Mutating a nanobody against a tail assembly chaperone

The target was a tail assembly chaperone, with this sequence: MRGQINLSLSDGKVIPLRFCTWSLKRFCKLQGIGPTQIGDALSGEDALDAIINLVRSAAEYPFYKEGKMPDFKEVDVCDWIDDMGGISSDKFKDIMAALSDSMNSGIEQPQTTSTEDGEVKKN

The starting nanobody, numbered sequentially rather than by an antibody scheme, was: QVQLQESGGGLVQAGGSLRLSCAAAGRTSSILFMGWFRQAPGKEREFVGTMFLSLGVAYYADSVKGRFIISRDNAKNTVYLQMNSLKPEDTAVYYCAAGRFALDSESDARYWGQGTQVTVSS

Backbone model:
């Protein structure tokens, strides 16, 4: 599994999502953050916005890979989430699992490593 | 840097209810999900359910859907597992787990509690 999952909408349209280095980089740009802040964005008061931008970035990847502009807007991403049953649906959980599979080592460390020498010696 | 402490396990009759608690302490801003796994004697540890903490949304294994409910307190540092309509098959050590992504695999969990025994007598 390469961080790929397809959304099958009720009208038969299929939206491929790719969670990869490119889509994470794009997500950070949309969210206005650096990679070390991804965990904070998902855990903070703007977590829903971060989740929408993460799905958006994953959906944009196939278009940019082919040299095309995405043919959807942010509100369309929200409609897709609603179509699958919302963020509480089993389908949405599958999206989060695909993200987890692609990012298993990269996102598990939200704290910066630069704090090691300043705070490690508390013991 | 996160410590998890379960409580609330015990012996209960089939059909009964039990509520487990998991208190999180330490750098809790580093976790996005808290949830529950269980291990019955002689079986592999299996997923029970998980909660995406910032949105308060819970997901469940098929075997417990409709019977188990994950909730949290207002401080968002304690997660509960309300277990209703308990069956002898629910007998297991229940573990609280936490991590940055969905916890439907043990490899997704960064932090684990010590476990609490739940025994459902027929």
């Amino acid at each position: 599994m390469r961080g790929q999952i397809n959304l099958s909408l009720s009208d038969g349209k299929v939206i491929p999502l790719r969670f990869c280095t490119w889509s994470l980089k794009r997500f950070c740009k949309l969210q206005g953050i650096g990679p070390t802040q991804i965990g904070d964005a998902l855990s903070g008061e703007d977590a829903l916005d971060a989740i929408i931008n993460l799905v958006r970035s994953a959906a944009e990847y196939p278009f940019y890979k082919e040299g095309k502009m995405p043919d959807f807007k942010e509100v369309d991403v929200c409609d897709w989430i609603d179509d699958m049953g919302g963020i509480s649906s089993d389908k949405f959980k599958d999206i989060m699992a695909a993200l987890s599979d692609s990012m298993n080592s990269g996102i598990e460390q939200p704290q910066t490593t630069s704090t090691e020498d300043g705070e490690v010696k508390k013991n | 840097q996160v410590q998890l402490q379960e409580s609330g396990g015990g012996l209960v009759q089939a059909g009964g209810s039990l509520r487990l608690s998991c208190a999180a302490a330490g750098r809790t801003s580093s976790i996005l999900f808290m949830g529950w796994f269980r291990q019955a004697p002689g079986k592999e540890r299996e997923f029970v359910g998980t909660m995406f903490l910032s949105l308060g949304v819970a997901y469940y294994a098929d075997s417990v859907k409709g019977r188990f409910i994950i909730s949290r307190d207002n401080a968002k540092n304690t997660v509960y597992l309300q277990m209703n309509s308990l069956k002898p098959e629910d007998t297991a050590v229940y573990y609280c787990a936490a991590g940055r992504f969905a916890l439907d695999s043990e490899s997704d969990a960064r932090y684990w509690g010590q476990g609490t025994q739940v025994t459902v007598s027929s």

All the structures and outcomes here were computed, and none was measured.

We begin with S54R in the binder's CDR2, where Ser54 hydrogen-bonded to the backbone of target Leu42 and rested against Ser43. With this mutation, the complex was predicted to form far less readily. No reliable pose emerged, perhaps because arginine was too long to reproduce serine's close approach to the backbone.

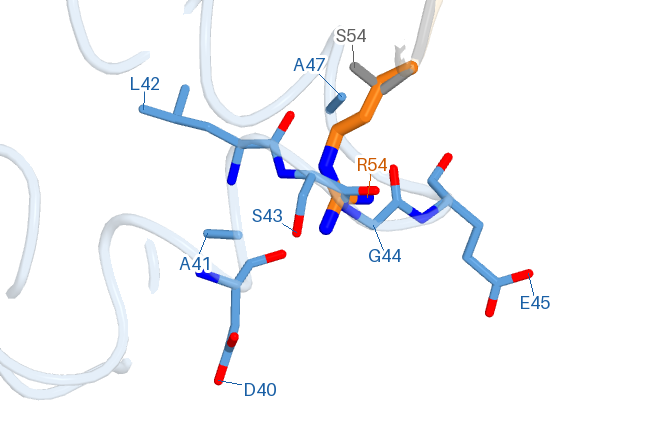
S54R is overlaid on the earlier pose near target Leu42 and Ser43, with the old side chain gray, the new one orange and target residues blue. Each close-up shows one of several predicted models, with close polar atoms joined by dashes; some don't hold up in repeat predictions, and the text doesn't count them.

The next step was A102F in CDR3, where Ala102 only grazed target Ser100. This appeared favorable to predicted binding, and the variant became the parent sequence. Phe102 lay against target Lys93, Met96 and Ala97, and its backbone hydrogen-bonded to Ser100. The pose shifted, costing binder Phe101 its contact with Ser100 and binder Asp104 its salt bridge to Lys93. Covering the helix with a broad ring presumably outweighed those losses.

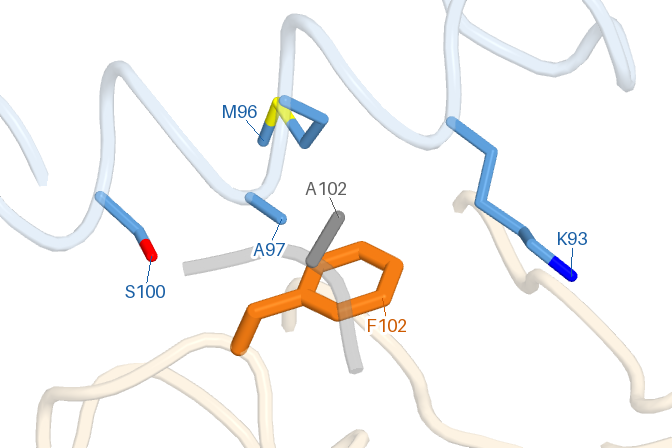
A102F is shown with target Lys93, Met96, Ala97 and Ser100.

Then came L55V in CDR2, where Leu55 touched target Ala47 and Leu48. This form was predicted to perform far worse than the parent sequence. In a shifted pose, valine kept Ala47 but traded Leu48 for Ile87, and binder Phe33 lost target Met96. The shorter side chain probably filled this nonpolar patch poorly.

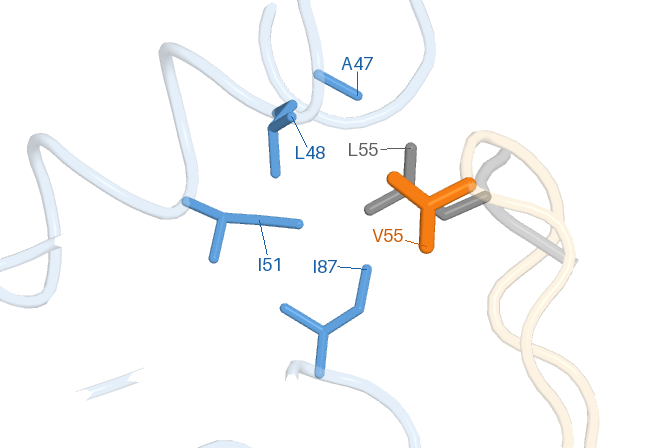
L55V is shown with target Ala47, Leu48, Ile51 and Ile87.

L55F replaced that same leucine, beside target Ala47 and Leu48, with an aromatic ring. The variant was a weaker predicted binder than the parent sequence. Yet phenylalanine kept both contacts and added Ile51 and Ile87, while binder Phe101 gained target Ser100 and Met103. The contacts alone did not explain the decline, though the extra bulk may have forced a less comfortable pose.

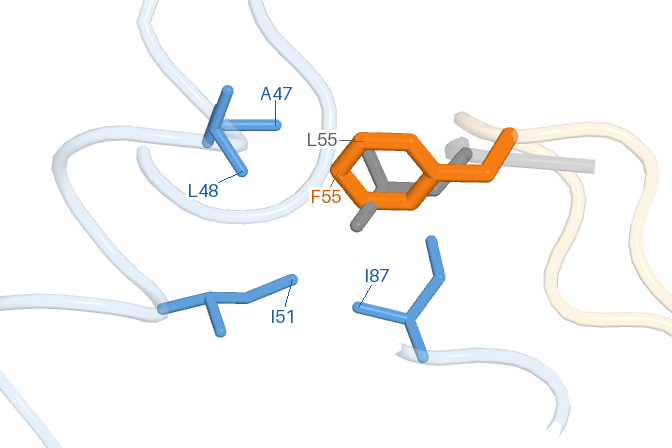
L55F is shown with target Ala47, Leu48, Ile51 and Ile87.

F33L took us to CDR1, where Phe33 sat against target Met96 and Ser100. After this mutation, the complex was expected to form much less readily. The binder could not be placed with confidence, which suggested that the ring provided a reach or flat surface that leucine lacked.

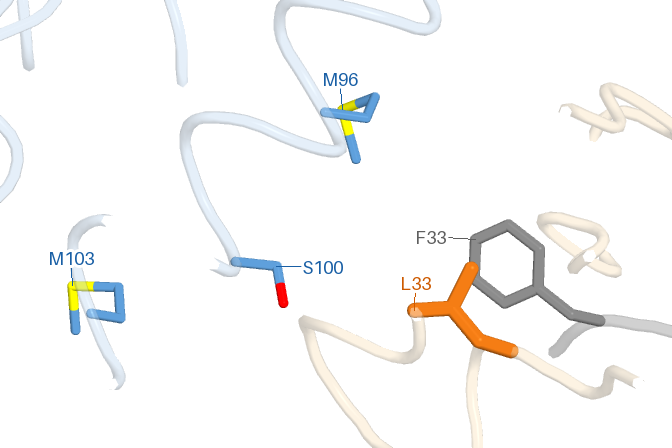
F33L is shown with target Met96, Ser100 and Met103.

Back in CDR2, F52L changed a phenylalanine nestled among target Leu42, Ala47, Ile51 and Met96. It seemed to favor binding in the model, and joined A102F in the parent sequence. Leucine only brushed Leu42, Ile51 and Met96. As the pose shifted, binder Arg100 gained a salt bridge to target Asp40, although binder Phe33 lost Met96 and binder Lys65 neared the like-charged target Lys93. A smaller side chain may have let the whole binder settle better.

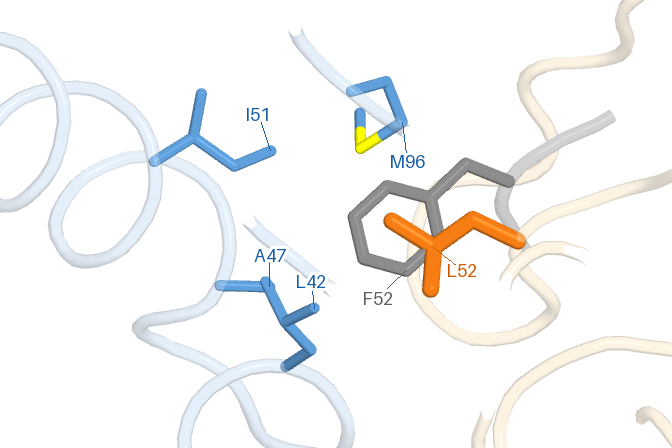
F52L is shown with target Leu42, Ala47, Ile51 and Met96.

S105T altered a CDR3 serine that had no lasting contact with the target. This form was predicted to perform about on a par with the parent sequence, and was not kept. The pose moved, but threonine found no steady partner either, so its extra methyl group probably had little to act on.

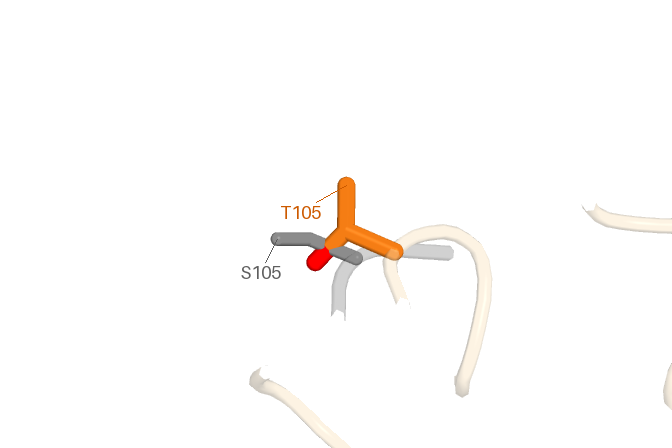
S105T is shown with no target residue close enough to draw.

S54D returned us to the serine that touched target Ser43 and bonded to the Leu42 backbone. The variant was computed to be a weaker binder than the parent sequence. It adopted a different pose, with Asp54 forming a salt bridge to target Arg26 and both touching and hydrogen-bonding to target Tyr64. Those new contacts apparently did not make up for leaving the original arrangement.

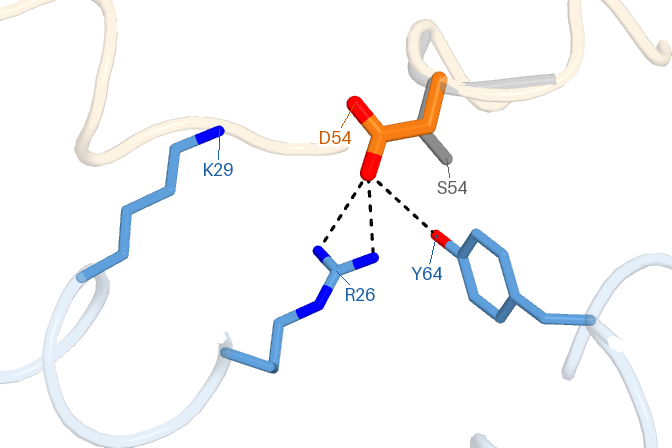
S54D is shown with target Arg26, Lys29 and Tyr64, with the old binder overlaid on the new pose.

In CDR1, S30G removed a side chain that made no consistent target contact. The modelled complex formed about as readily as before, and the parent sequence stayed unchanged. Glycine did not engage the target either, suggesting that this position contributed little.

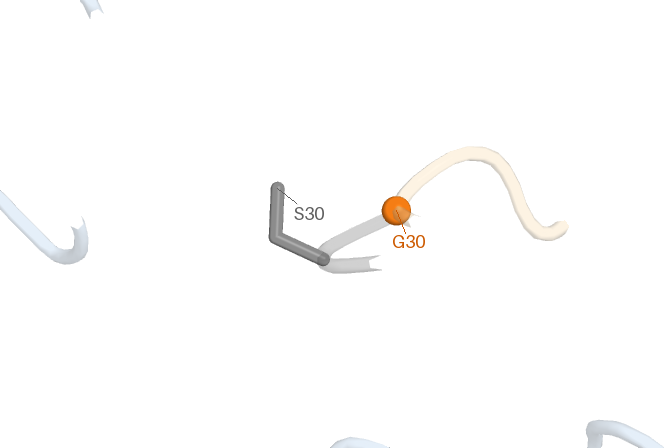
S30G is shown with no target residue within drawing range.

The next step, L52N, put a polar amide where binder Leu52 lightly touched target Leu42, Ile51 and Met96. It appeared highly unfavorable to predicted binding, and no convincing pose was found. Asparagine is close to leucine in size, so the likely problem was the cost of stripping water from an amide among nonpolar neighbors.

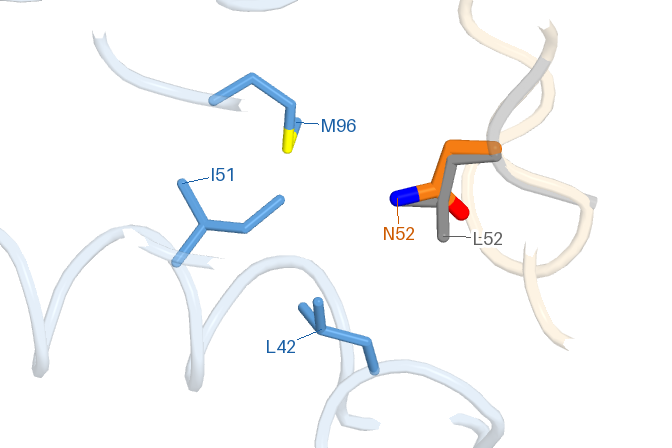
L52N is overlaid on the earlier pose beside target Leu42, Ile51 and Met96.

V57I lengthened a CDR2 valine that lay against target Ile87 and Ser88. This form performed worse than the parent sequence in the predictions. Isoleucine touched the same loop residues in a shifted pose, so the contacts offered no clear reason. There may have been little room for an extra carbon.

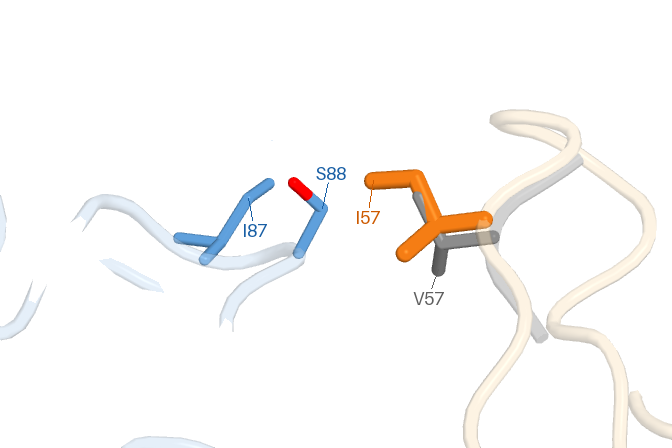
V57I is shown with target Ile87 and Ser88.

R110N replaced a CDR3 arginine with no steady partner on the target. The variant was predicted to bind more weakly than the parent sequence. Asparagine had no partner either, but the pose shifted. Binder Phe101 gained target Leu42, Ser100 and Met103, while binder Phe33 lost Ser100, Tyr59 lost Met96, and Tyr60 lost its backbone hydrogen bond to Lys93. The effect was probably indirect, perhaps through the shape of CDR3.

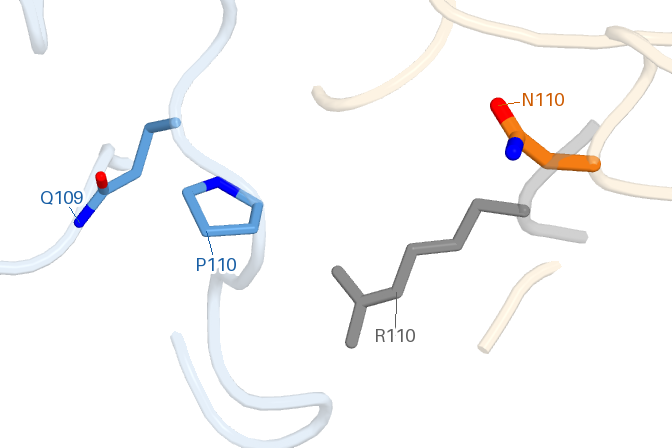
R110N is shown with target Gln109 and Pro110.

With S54V, a branched nonpolar residue replaced the binder serine that bonded to target Leu42 and touched Ser43. The complex was predicted to form far less readily, and no pose was trustworthy. Arginine, aspartate and valine had now all fallen short, pointing to a need for a small side chain that could donate a hydrogen bond.

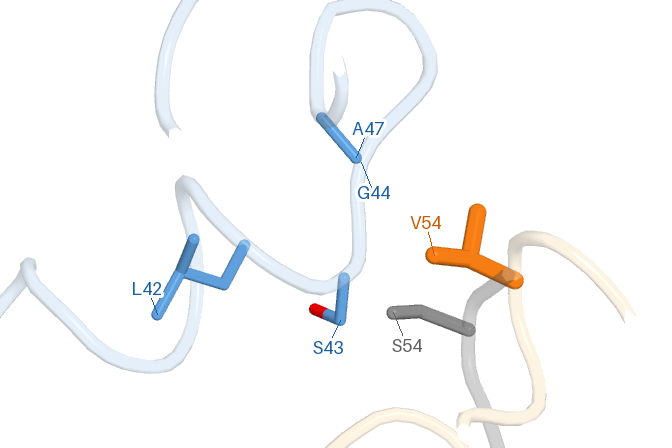
S54V is shown with target Leu42, Ser43, Gly44 and Ala47.

F102L changed the CDR3 ring lying across target Lys93, Met96 and Ala97. In the model, it seemed strongly unfavorable to binding. Leucine reached the same residues and made a backbone hydrogen bond to Ser100. In the shifted pose, binder Phe101 gained contacts and Asp104 regained its salt bridge, but binder Phe33, Tyr59 and Tyr60 suffered the same losses as with R110N. The ring may therefore have helped seat the rest of the interface.

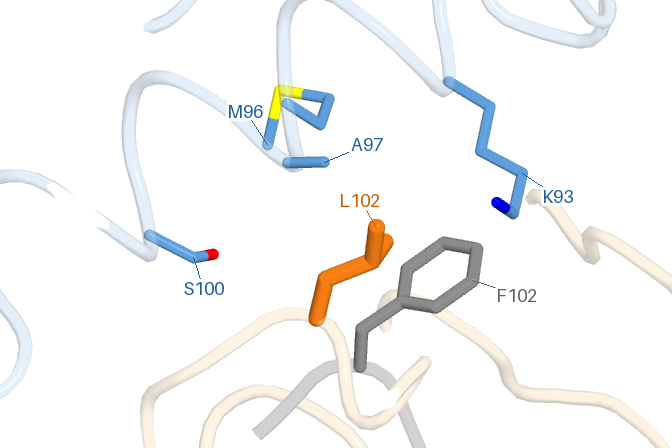
F102L is shown with target Lys93, Met96, Ala97 and Ser100.

L52R brought a positive charge to where binder Leu52 skimmed target Leu42, Ile51 and Met96. This form was predicted to perform far worse than the parent sequence. As with asparagine, no dependable pose resulted, consistent with a greasy patch that tolerated polar groups poorly.

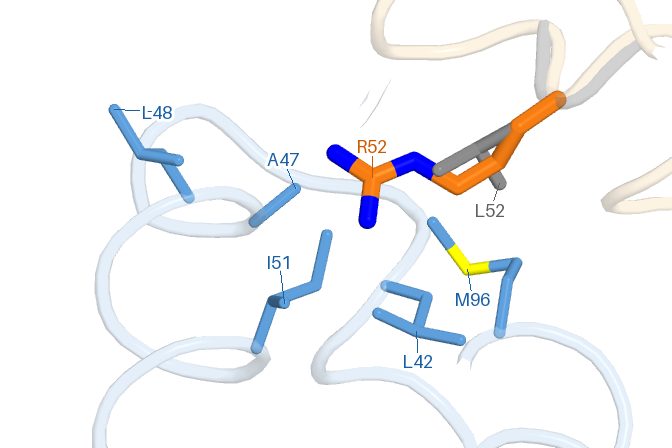
L52R is overlaid on the earlier pose near target Leu42, Ala47, Leu48, Ile51 and Met96.

L55V was then tried with F52L in place, where binder Leu55 rested against target Ala47 alone. The variant was a weaker predicted binder than the parent sequence. Valine scarcely reached Ala47 and Ile87, and a new hydrogen bond from binder Arg110 to the backbone of target Thr115 evidently did not compensate. Again, valine seemed too short.

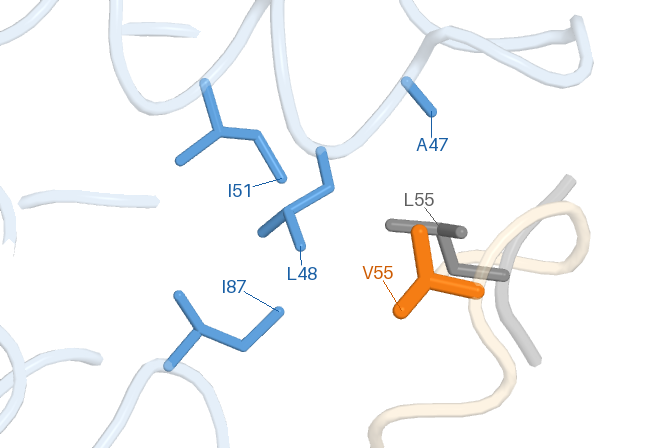
L55V, in the binder carrying F52L, is shown with target Ala47, Leu48, Ile51 and Ile87.

The best design thus carried A102F/F52L. It was predicted to bind far better than the starting nanobody, with moderate confidence in its modelled interface. Its sequence was: QVQLQESGGGLVQAGGSLRLSCAAAGRTSSILFMGWFRQAPGKEREFVGTMLLSLGVAYYADSVKGRFIISRDNAKNTVYLQMNSLKPEDTAVYYCAAGRFFLDSESDARYWGQGTQVTVSS

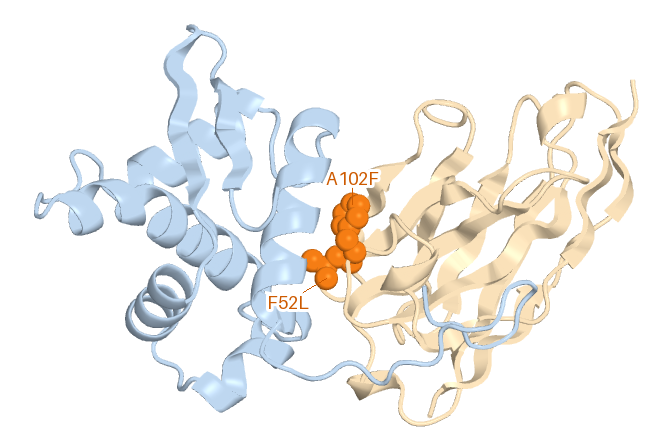
The final complex is shown with the target pale blue, the binder pale orange and the A102F/F52L side chains as orange spheres.

So what did this target want from a binder? The predictions favored aromatic rings along one target helix, with binder Phe102 over Lys93, Met96 and Ala97, and binder Phe33 against Ser100. The nonpolar surface around target Leu42, Ala47 and Ile51 suited medium-sized leucines at binder positions 52 and 55, while the loop at Ile87 and Ser88 suited a compact valine at 57. At binder position 54, they favored serine, bonded to the Leu42 backbone.

Binder Tyr59, Tyr60 and Phe101 also carried the modelled interface, as did salt bridges from binder Lys65 and Arg100 to target Asp90 and Asp40, though none of these positions was mutated. The predictions argued against polar or charged residues at 52, replacing Ser54, resizing Leu55, enlarging Val57, and trading the rings at 33 or 102 for leucine. They also favored keeping Arg110, although it made no steady contact with the target.